The target is a cupin domain-containing protein from Microbacteriaceae, possibly a single domain of the full protein. Its binding site is a patch of β-strands and neighbouring loops, which a 70-residue minibinder meets with two helices.

Target sequence: MVMVRPALRRFAVADAEIFRGQVLVSPIVGRDDVDSVLMSEVTFTSGARTVWHRHAQEQILVITKGSGIVADRTTEHTVEKGDVVVVPAGDEHWHGAPEGSTMSHLAVLLSTETTLLDEVGQ

Starting binder: MSKAFINQLEVAAEFALEAAENAQLFARIVAKENGISGEELRKFLKEFLETEGYPLSTQEEILKAIEDVQ

A model of the two together, with the target as the first chain:
């Protein structure tokens, strides 16, 4: 059994290819803890977001702070603290915080392939 | 205060109750984005916490978490 307490987690400014704008990430569960699940908390500052992307497996997002957007190719969904989003395997999506908003979410993903796609608004 | 800034103050308070180091990182970003000092940020945060009805001991805990932000 592994216990990950909030006081021991640390956010850092992320510079991964998937992110645009200023994004903070705190790892929570990784390969050093378990074999098949990744979990992090991600905070999008004003106007920050991901590019379009897809995962080979389902992703669960749990909104923990603020409000933002989770979008597929047909609809942009406004999300708020407490919301849970299930993104099906292969579904193209992006998520982030509009200008003047902040959003944090847990990202729970099977430790599988992520494919980066095009820019949002292209 | 704008709705955007109020949301940032709320998120900062939530970070402060989780871990001071994360609150400090987030607070520096908020202060920079809004062109204000840490002292000014703490003043706005106190006003927000009072308006929202946080207990005084909780307000003190939150403000202490970011007391060193310039």
């Amino acid at each position: 059994m592994v216990m990950v307490r909030p006081a021991l987690r640390r956010f850092a400014v992320a510079d991964a290819e998937i992110f645009r704008g200023q994004v903070l990430v705190s790892p929570i569960v990784g390969r050093d803890d378990v074999d098949s699940v990744l979990m992090s908390e991600v905070t999008f500052t004003s106007g920050a977001r991901t590019v379009w992307h897809r995962h080979a497996q389902e992703q669960i997002l749990v909104i923990t702070k603020g409000s933002g957007i989770v979008a597929d190719r047909t609809t942009e969904h406004t999300v708020e603290k407490g919301d849970v989003v299930v993104v099906p395997a292969g579904d193209e999506h992006w998520h982030g915080a509009p200008e003047g908003s902040t959003m944090s979410h847990l990202a729970v993903l099977l430790s599988t392939e992520t494919t980066l796609l095009d820019e949002v608004g292209q | 205060m704008s709705k955007a800034f109020i949301n940032q103050l709320e998120v900062a308070a939530e970070f402060a109750l989780e871990a001071a180091e994360n609150a400090q990182l987030f607070a520096r970003i908020v202060a920079k984005e809004n062109g204000i000092s840490g002292e000014e940020l703490r003043k706005f945060l106190k006003e927000f916490l009072e308006t929202e009805g946080y207990p005084l001991s909780t307000q003190e805990e939150i403000l202490k978490a970011i007391e060193d932000v310039q």

The site includes the target's strand residues L24, T43, K65 and T102 and loop residues R10, F11, Q22 and G100. All structures and rankings here are computed, and none has been checked by experiment. Each mutant is compared with the parent sequence, the best design up to that point.

## Tyrosine at 21

What does E21Y do in the binder's second helix? The mutant ranks far lower, with no reliable placement on the target. Binder E21 lies against target R10 and forms a salt bridge with it. Tyrosine is neutral and bulkier, so lost charge pairing, poor fit or both may be responsible.

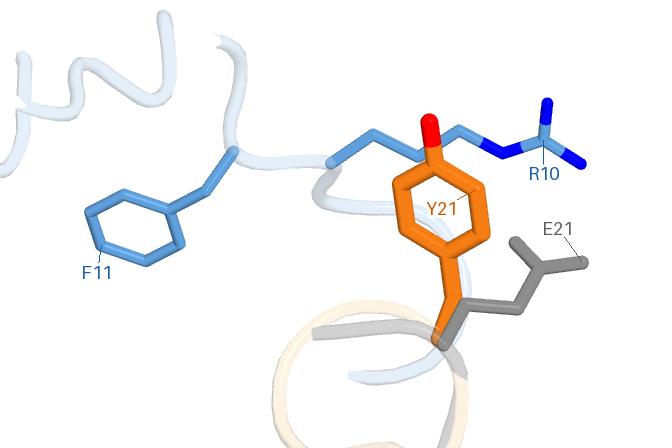
E21Y beside target R10 and F11, with the old side chain in gray, the new one in orange and target residues in blue. Each close-up shows one of several predicted models, with close polar atoms joined by dashes; the text goes by what most predictions agree on, which may be fewer bonds.

## Aspartate at 21

How does E21D fare at the same position? It ranks about level with the parent sequence, which is retained. Aspartate is one carbon shorter than glutamate but keeps both the packing and the salt bridge with target R10. Taken with the tyrosine result, this suggests that negative charge matters more here than exact reach.

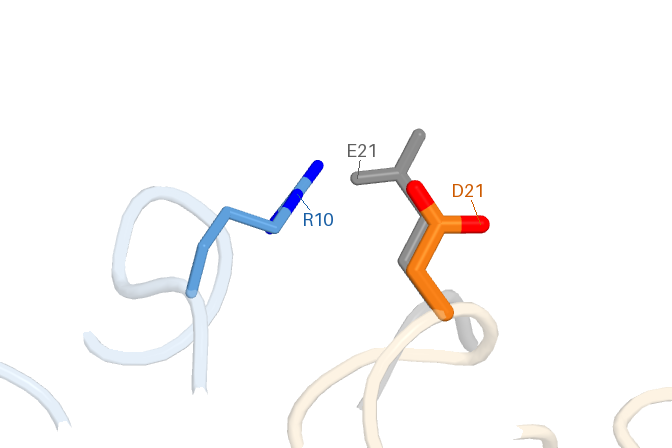
E21D with target R10.

## Glutamine at 29

What follows from I29Q, further along the second helix? This mutant falls far behind in the prediction, and its binding mode is uncertain. Binder I29 rests on target Q22 and L24. A flexible, polar glutamine is probably a poor replacement for a compact hydrocarbon side chain against that leucine.

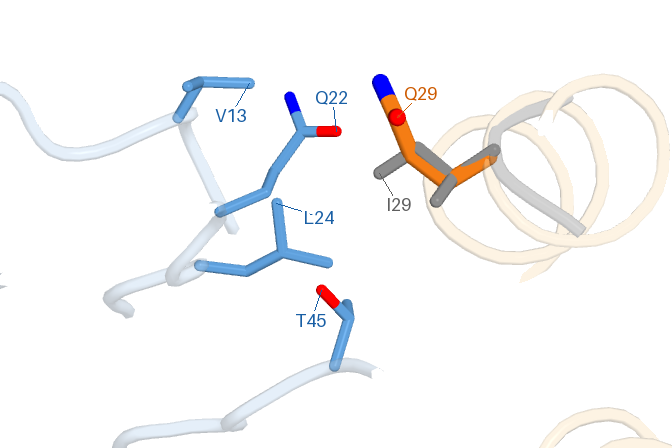
I29Q among target V13, Q22, L24 and T45.

## Tryptophan at 26

Where does F26W rank? It ranks lower than the parent sequence. Binder F26 contacts target T102, and tryptophan keeps that contact while also reaching target L24, T43 and T45. However, binder F15 loses its contact with target T43. The larger ring may take up space that its neighbour was using, so touching more of the target need not improve the fit.

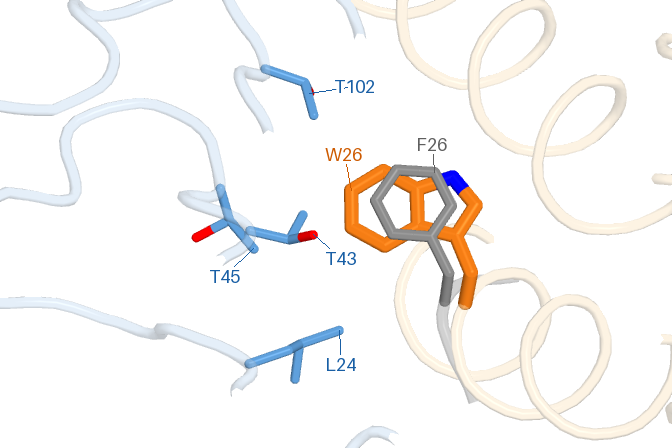
F26W with target L24, T43, T45 and T102.

## Tryptophan at 25

What happens with L25W, one residue earlier? The ranking is far lower, and the model cannot settle on a complex. Binder L25 nestles against target F11 and L24, a hydrophobic pair well suited to leucine. Tryptophan is also hydrophobic, so its size and shape are the likelier problem.

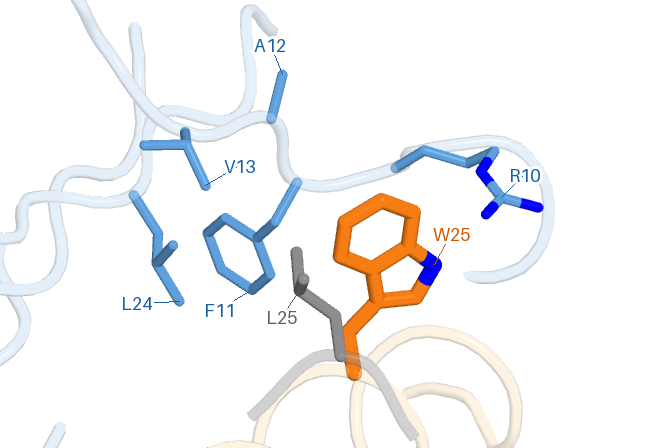
L25W beside target R10, F11, A12, V13 and L24.

## Isoleucine at 18

How does the first helix respond to E18I? The mutant comes out far behind, with no dependable docking arrangement. Binder E18 touches target P6 and forms a salt bridge with target K65, though it also lies near the like charge of target E41. Isoleucine removes both the repulsion and the attraction, and the result suggests that the attraction is worth more.

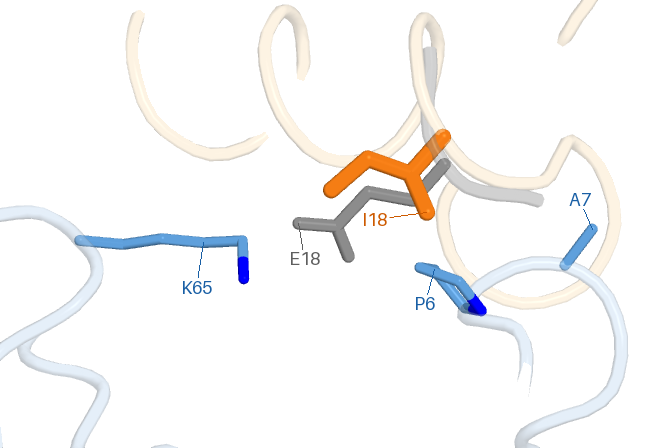
E18I near target P6, A7 and K65.

## Tryptophan at 29

What is the effect of I29W? It ranks far lower, and the binder's position on the target is left unresolved. The contacts that binder I29 makes with target Q22 and L24 would have to be remade by a broad, rigid ring. Since glutamine also does poorly here, the spot appears to need a side chain that is both nonpolar and modest in size.

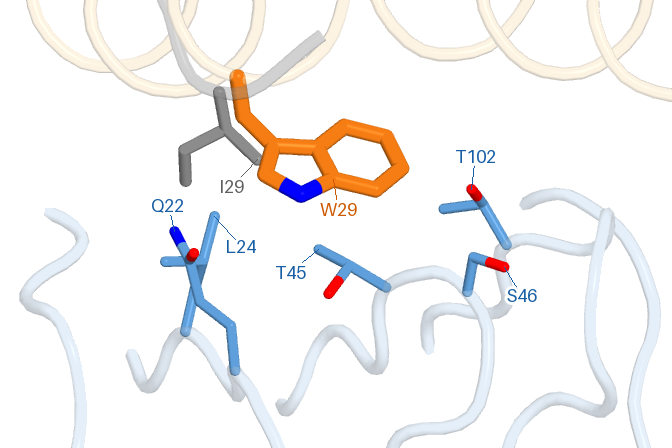
I29W with target Q22, L24, T45, S46 and T102.

## Lysine at 15

How does F15K compare in the first helix? The prediction puts it far behind and offers no trustworthy complex. Binder F15 sits against target F11, T43 and K65. Lysine gives up the aromatic surface and would bring a positive charge close to the target's K65, either of which could disrupt this contact.

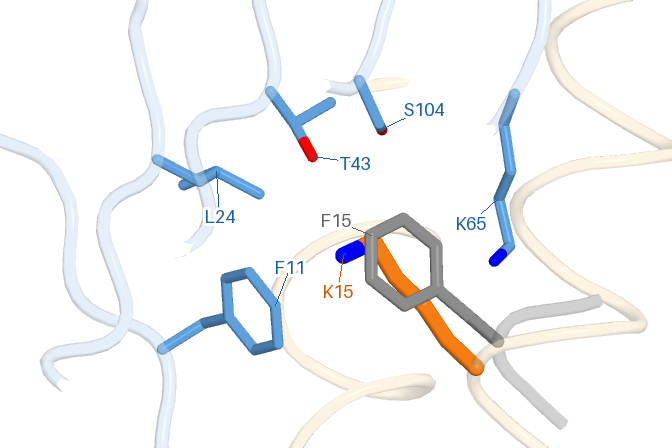
F15K among target F11, L24, T43, K65 and S104.

## Tyrosine at 26

What does F26Y change? The mutant ranks higher and becomes the parent sequence. Tyrosine keeps phenylalanine's packing against target T102 and adds a hydrogen bond to it. Elsewhere, binder Q8 gains a hydrogen bond to the backbone of target G100, and binder I29 reaches target T45. A hydroxyl on the same ring seems to suit this threonine-rich surface without the bulk of tryptophan.

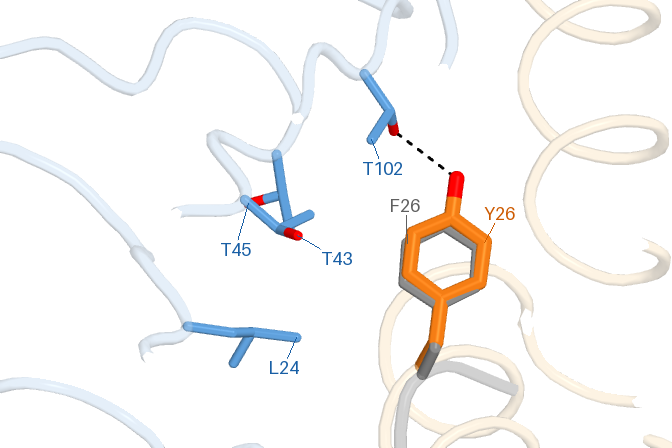
F26Y with target L24, T43, T45 and T102.

## Asparagine at 18

With Y26 in place, how does E18N do? It ranks far lower. Asparagine still touches target P6 and is free of the repulsion from target E41, but the salt bridge to target K65 is gone. Both polar and nonpolar neutral replacements lose ground here, which points to that charge pair as the important feature.

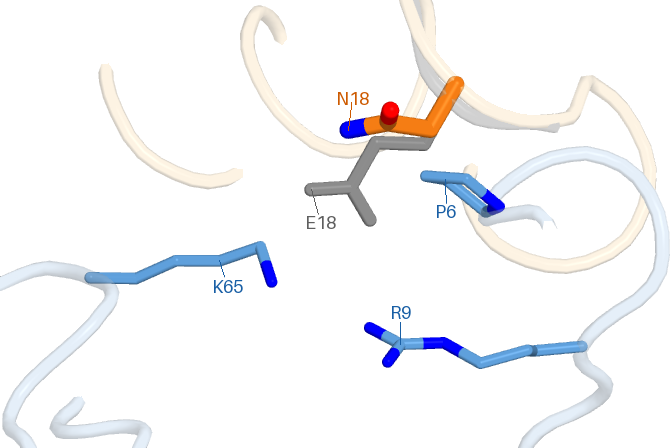
E18N near target P6, R9 and K65.

## Aspartate at 22

What comes of N22D in the second helix? This mutant comes out ahead in the prediction, and the substitution is carried forward alongside F26Y. Binder N22 hydrogen-bonds to the backbone of target R9 and F11. Aspartate loses the bond to R9, keeps the bond and packing with F11, and gains contact with target R10, while binder A19 leaves target A7. A negative charge near R10 plausibly helps, although no salt bridge appears for D22.

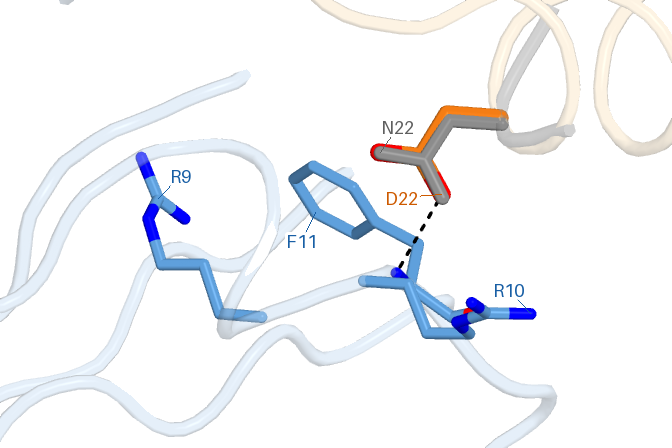
N22D beside target R9, R10 and F11.

## Arginine at 15

How does F15R rank against the updated parent sequence? It is far lower, with no convincing bound arrangement. Arginine has a flat end group, but like lysine it is positively charged and flexible. The space that binder F15 fills among target F11, T43 and K65 seems to prefer an uncharged ring.

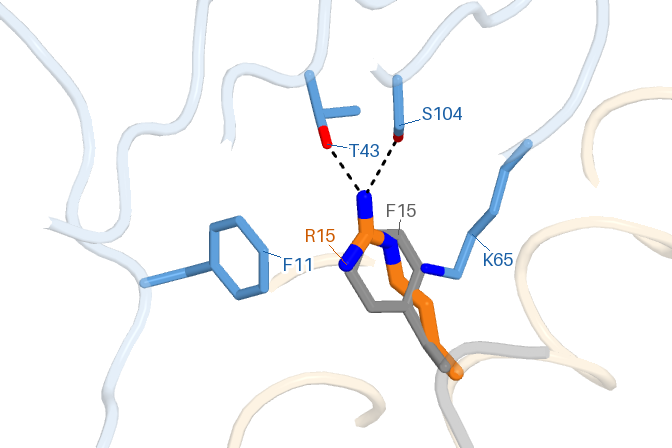
F15R with target F11, T43, K65 and S104.

## Glycine at 4

What does A4G do near the start of the first helix? The mutant ranks far higher and takes over as the parent sequence. Binder A4 presses on target G100, whereas glycine only grazes target G100 and S101. Binder N7 now contacts target G66 and hydrogen-bonds to target S101, and binder Q8 shifts its backbone partner from target G100 to S101. A hydrogen bond from binder E33 to target S46 is lost. Removing the methyl group may let the helix settle more closely against the target loop.

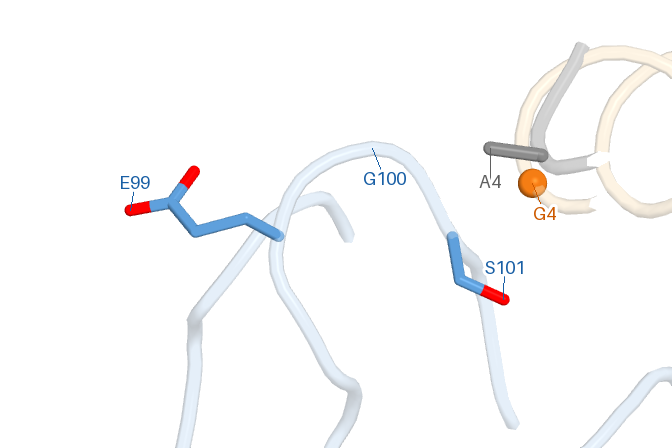
A4G beside target E99, G100 and S101.

## Aspartate at 33

What is the result of E33D in the second helix? The mutant comes out behind. In the parent sequence, binder E33 hydrogen-bonds to target T45 and lies against target S46, but aspartate loses the bond and only brushes S46. Binder N7 also leaves target G66, and binder Q8 trades its bonds to target S101 and T102 for one to the G100 backbone. Unlike position 21, this position seems to need glutamate's reach.

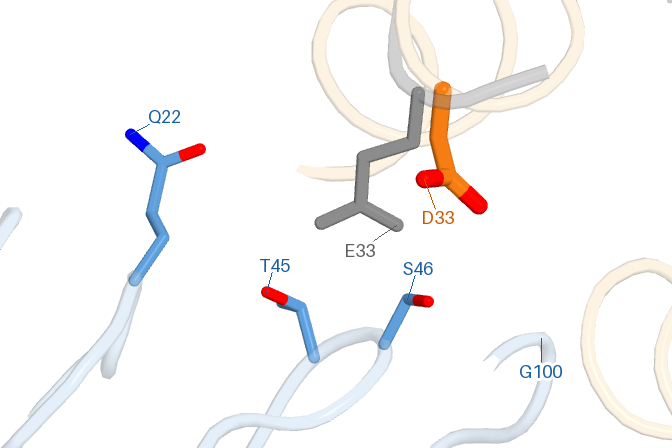
E33D with target Q22, T45, S46 and G100.

## Isoleucine at 25

How does L25I, a swap between isomers, turn out? It ranks far lower. Binder L25 now contacts target F11, A12 and L24, while isoleucine keeps only F11. Binder E33 regains its bond to target S46, but binder N7 loses target G66, and binder Q8 loses its packing on target G100 and its bond to the S101 backbone. Together with the tryptophan result, this suggests that leucine's particular shape helps seat the whole binder.

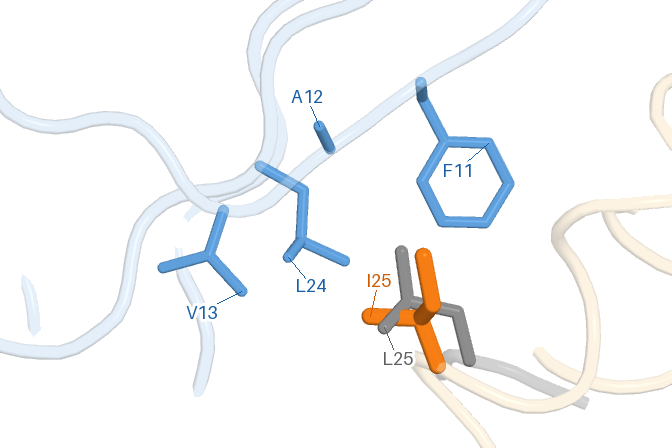
L25I among target F11, A12, V13 and L24.

## Lysine at 8

What does Q8K do in the first helix? The prediction places this mutant far behind. Binder Q8 hydrogen-bonds to target T102 and the backbone of target S101. Lysine still lies along target G100 and S101 but makes neither bond, and binder N7 loses contact with target G66. Glutamine's amide can both donate and accept hydrogen bonds, which probably suits this loop better than lysine's charged, donor-only tip.

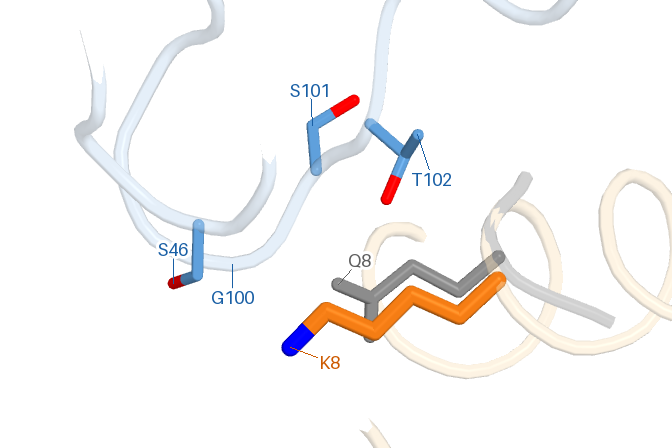
Q8K beside target S46, G100, S101 and T102.

## What the target favors

The best design carries A4G+N22D+F26Y. It ranks far higher than the starting binder, and its interface is predicted with confidence.

Final binder: MSKGFINQLEVAAEFALEAAEDAQLYARIVAKENGISGEELRKFLKEFLETEGYPLSTQEEILKAIEDVQ

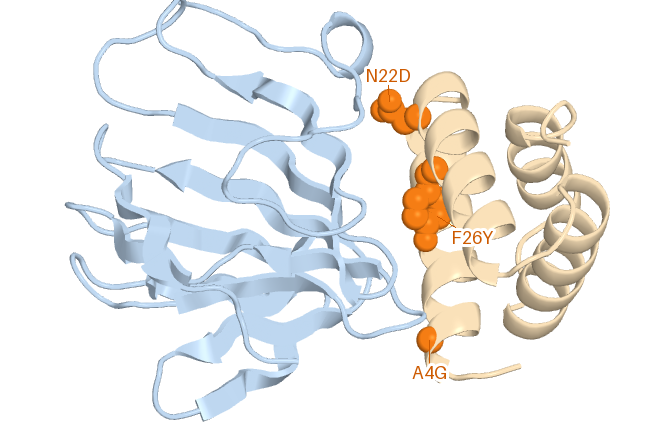
The final complex, with the target in pale blue, the binder in pale orange and side chains that differ from the start as orange spheres.

The predictions favor a closely fitted hydrophobic centre: binder F15 against target F11, T43 and K65, binder L25 against target F11, A12 and L24, and binder I29 against target Q22, L24 and T45. Beside these, tyrosine at binder position 26 supplies both a ring and a hydrogen bond to target T102.

Around that centre, they favor acidic side chains facing the target's basic ones, with binder E18 at target K65, and glutamate or aspartate at binder 21 plus aspartate at 22 near target R10. At the target's G100–T102 loop, glycine at binder 4 appears to leave room for hydrogen bonds from binder N7 and Q8. Binder 33 does better with a glutamate long enough to reach target T45.

The changes to avoid, as modelled, are tryptophan at binder 25, 26 or 29, isoleucine at 25, glutamine at 29, positive charge at 8 or 15, and loss of the negative charge at 18 or 21.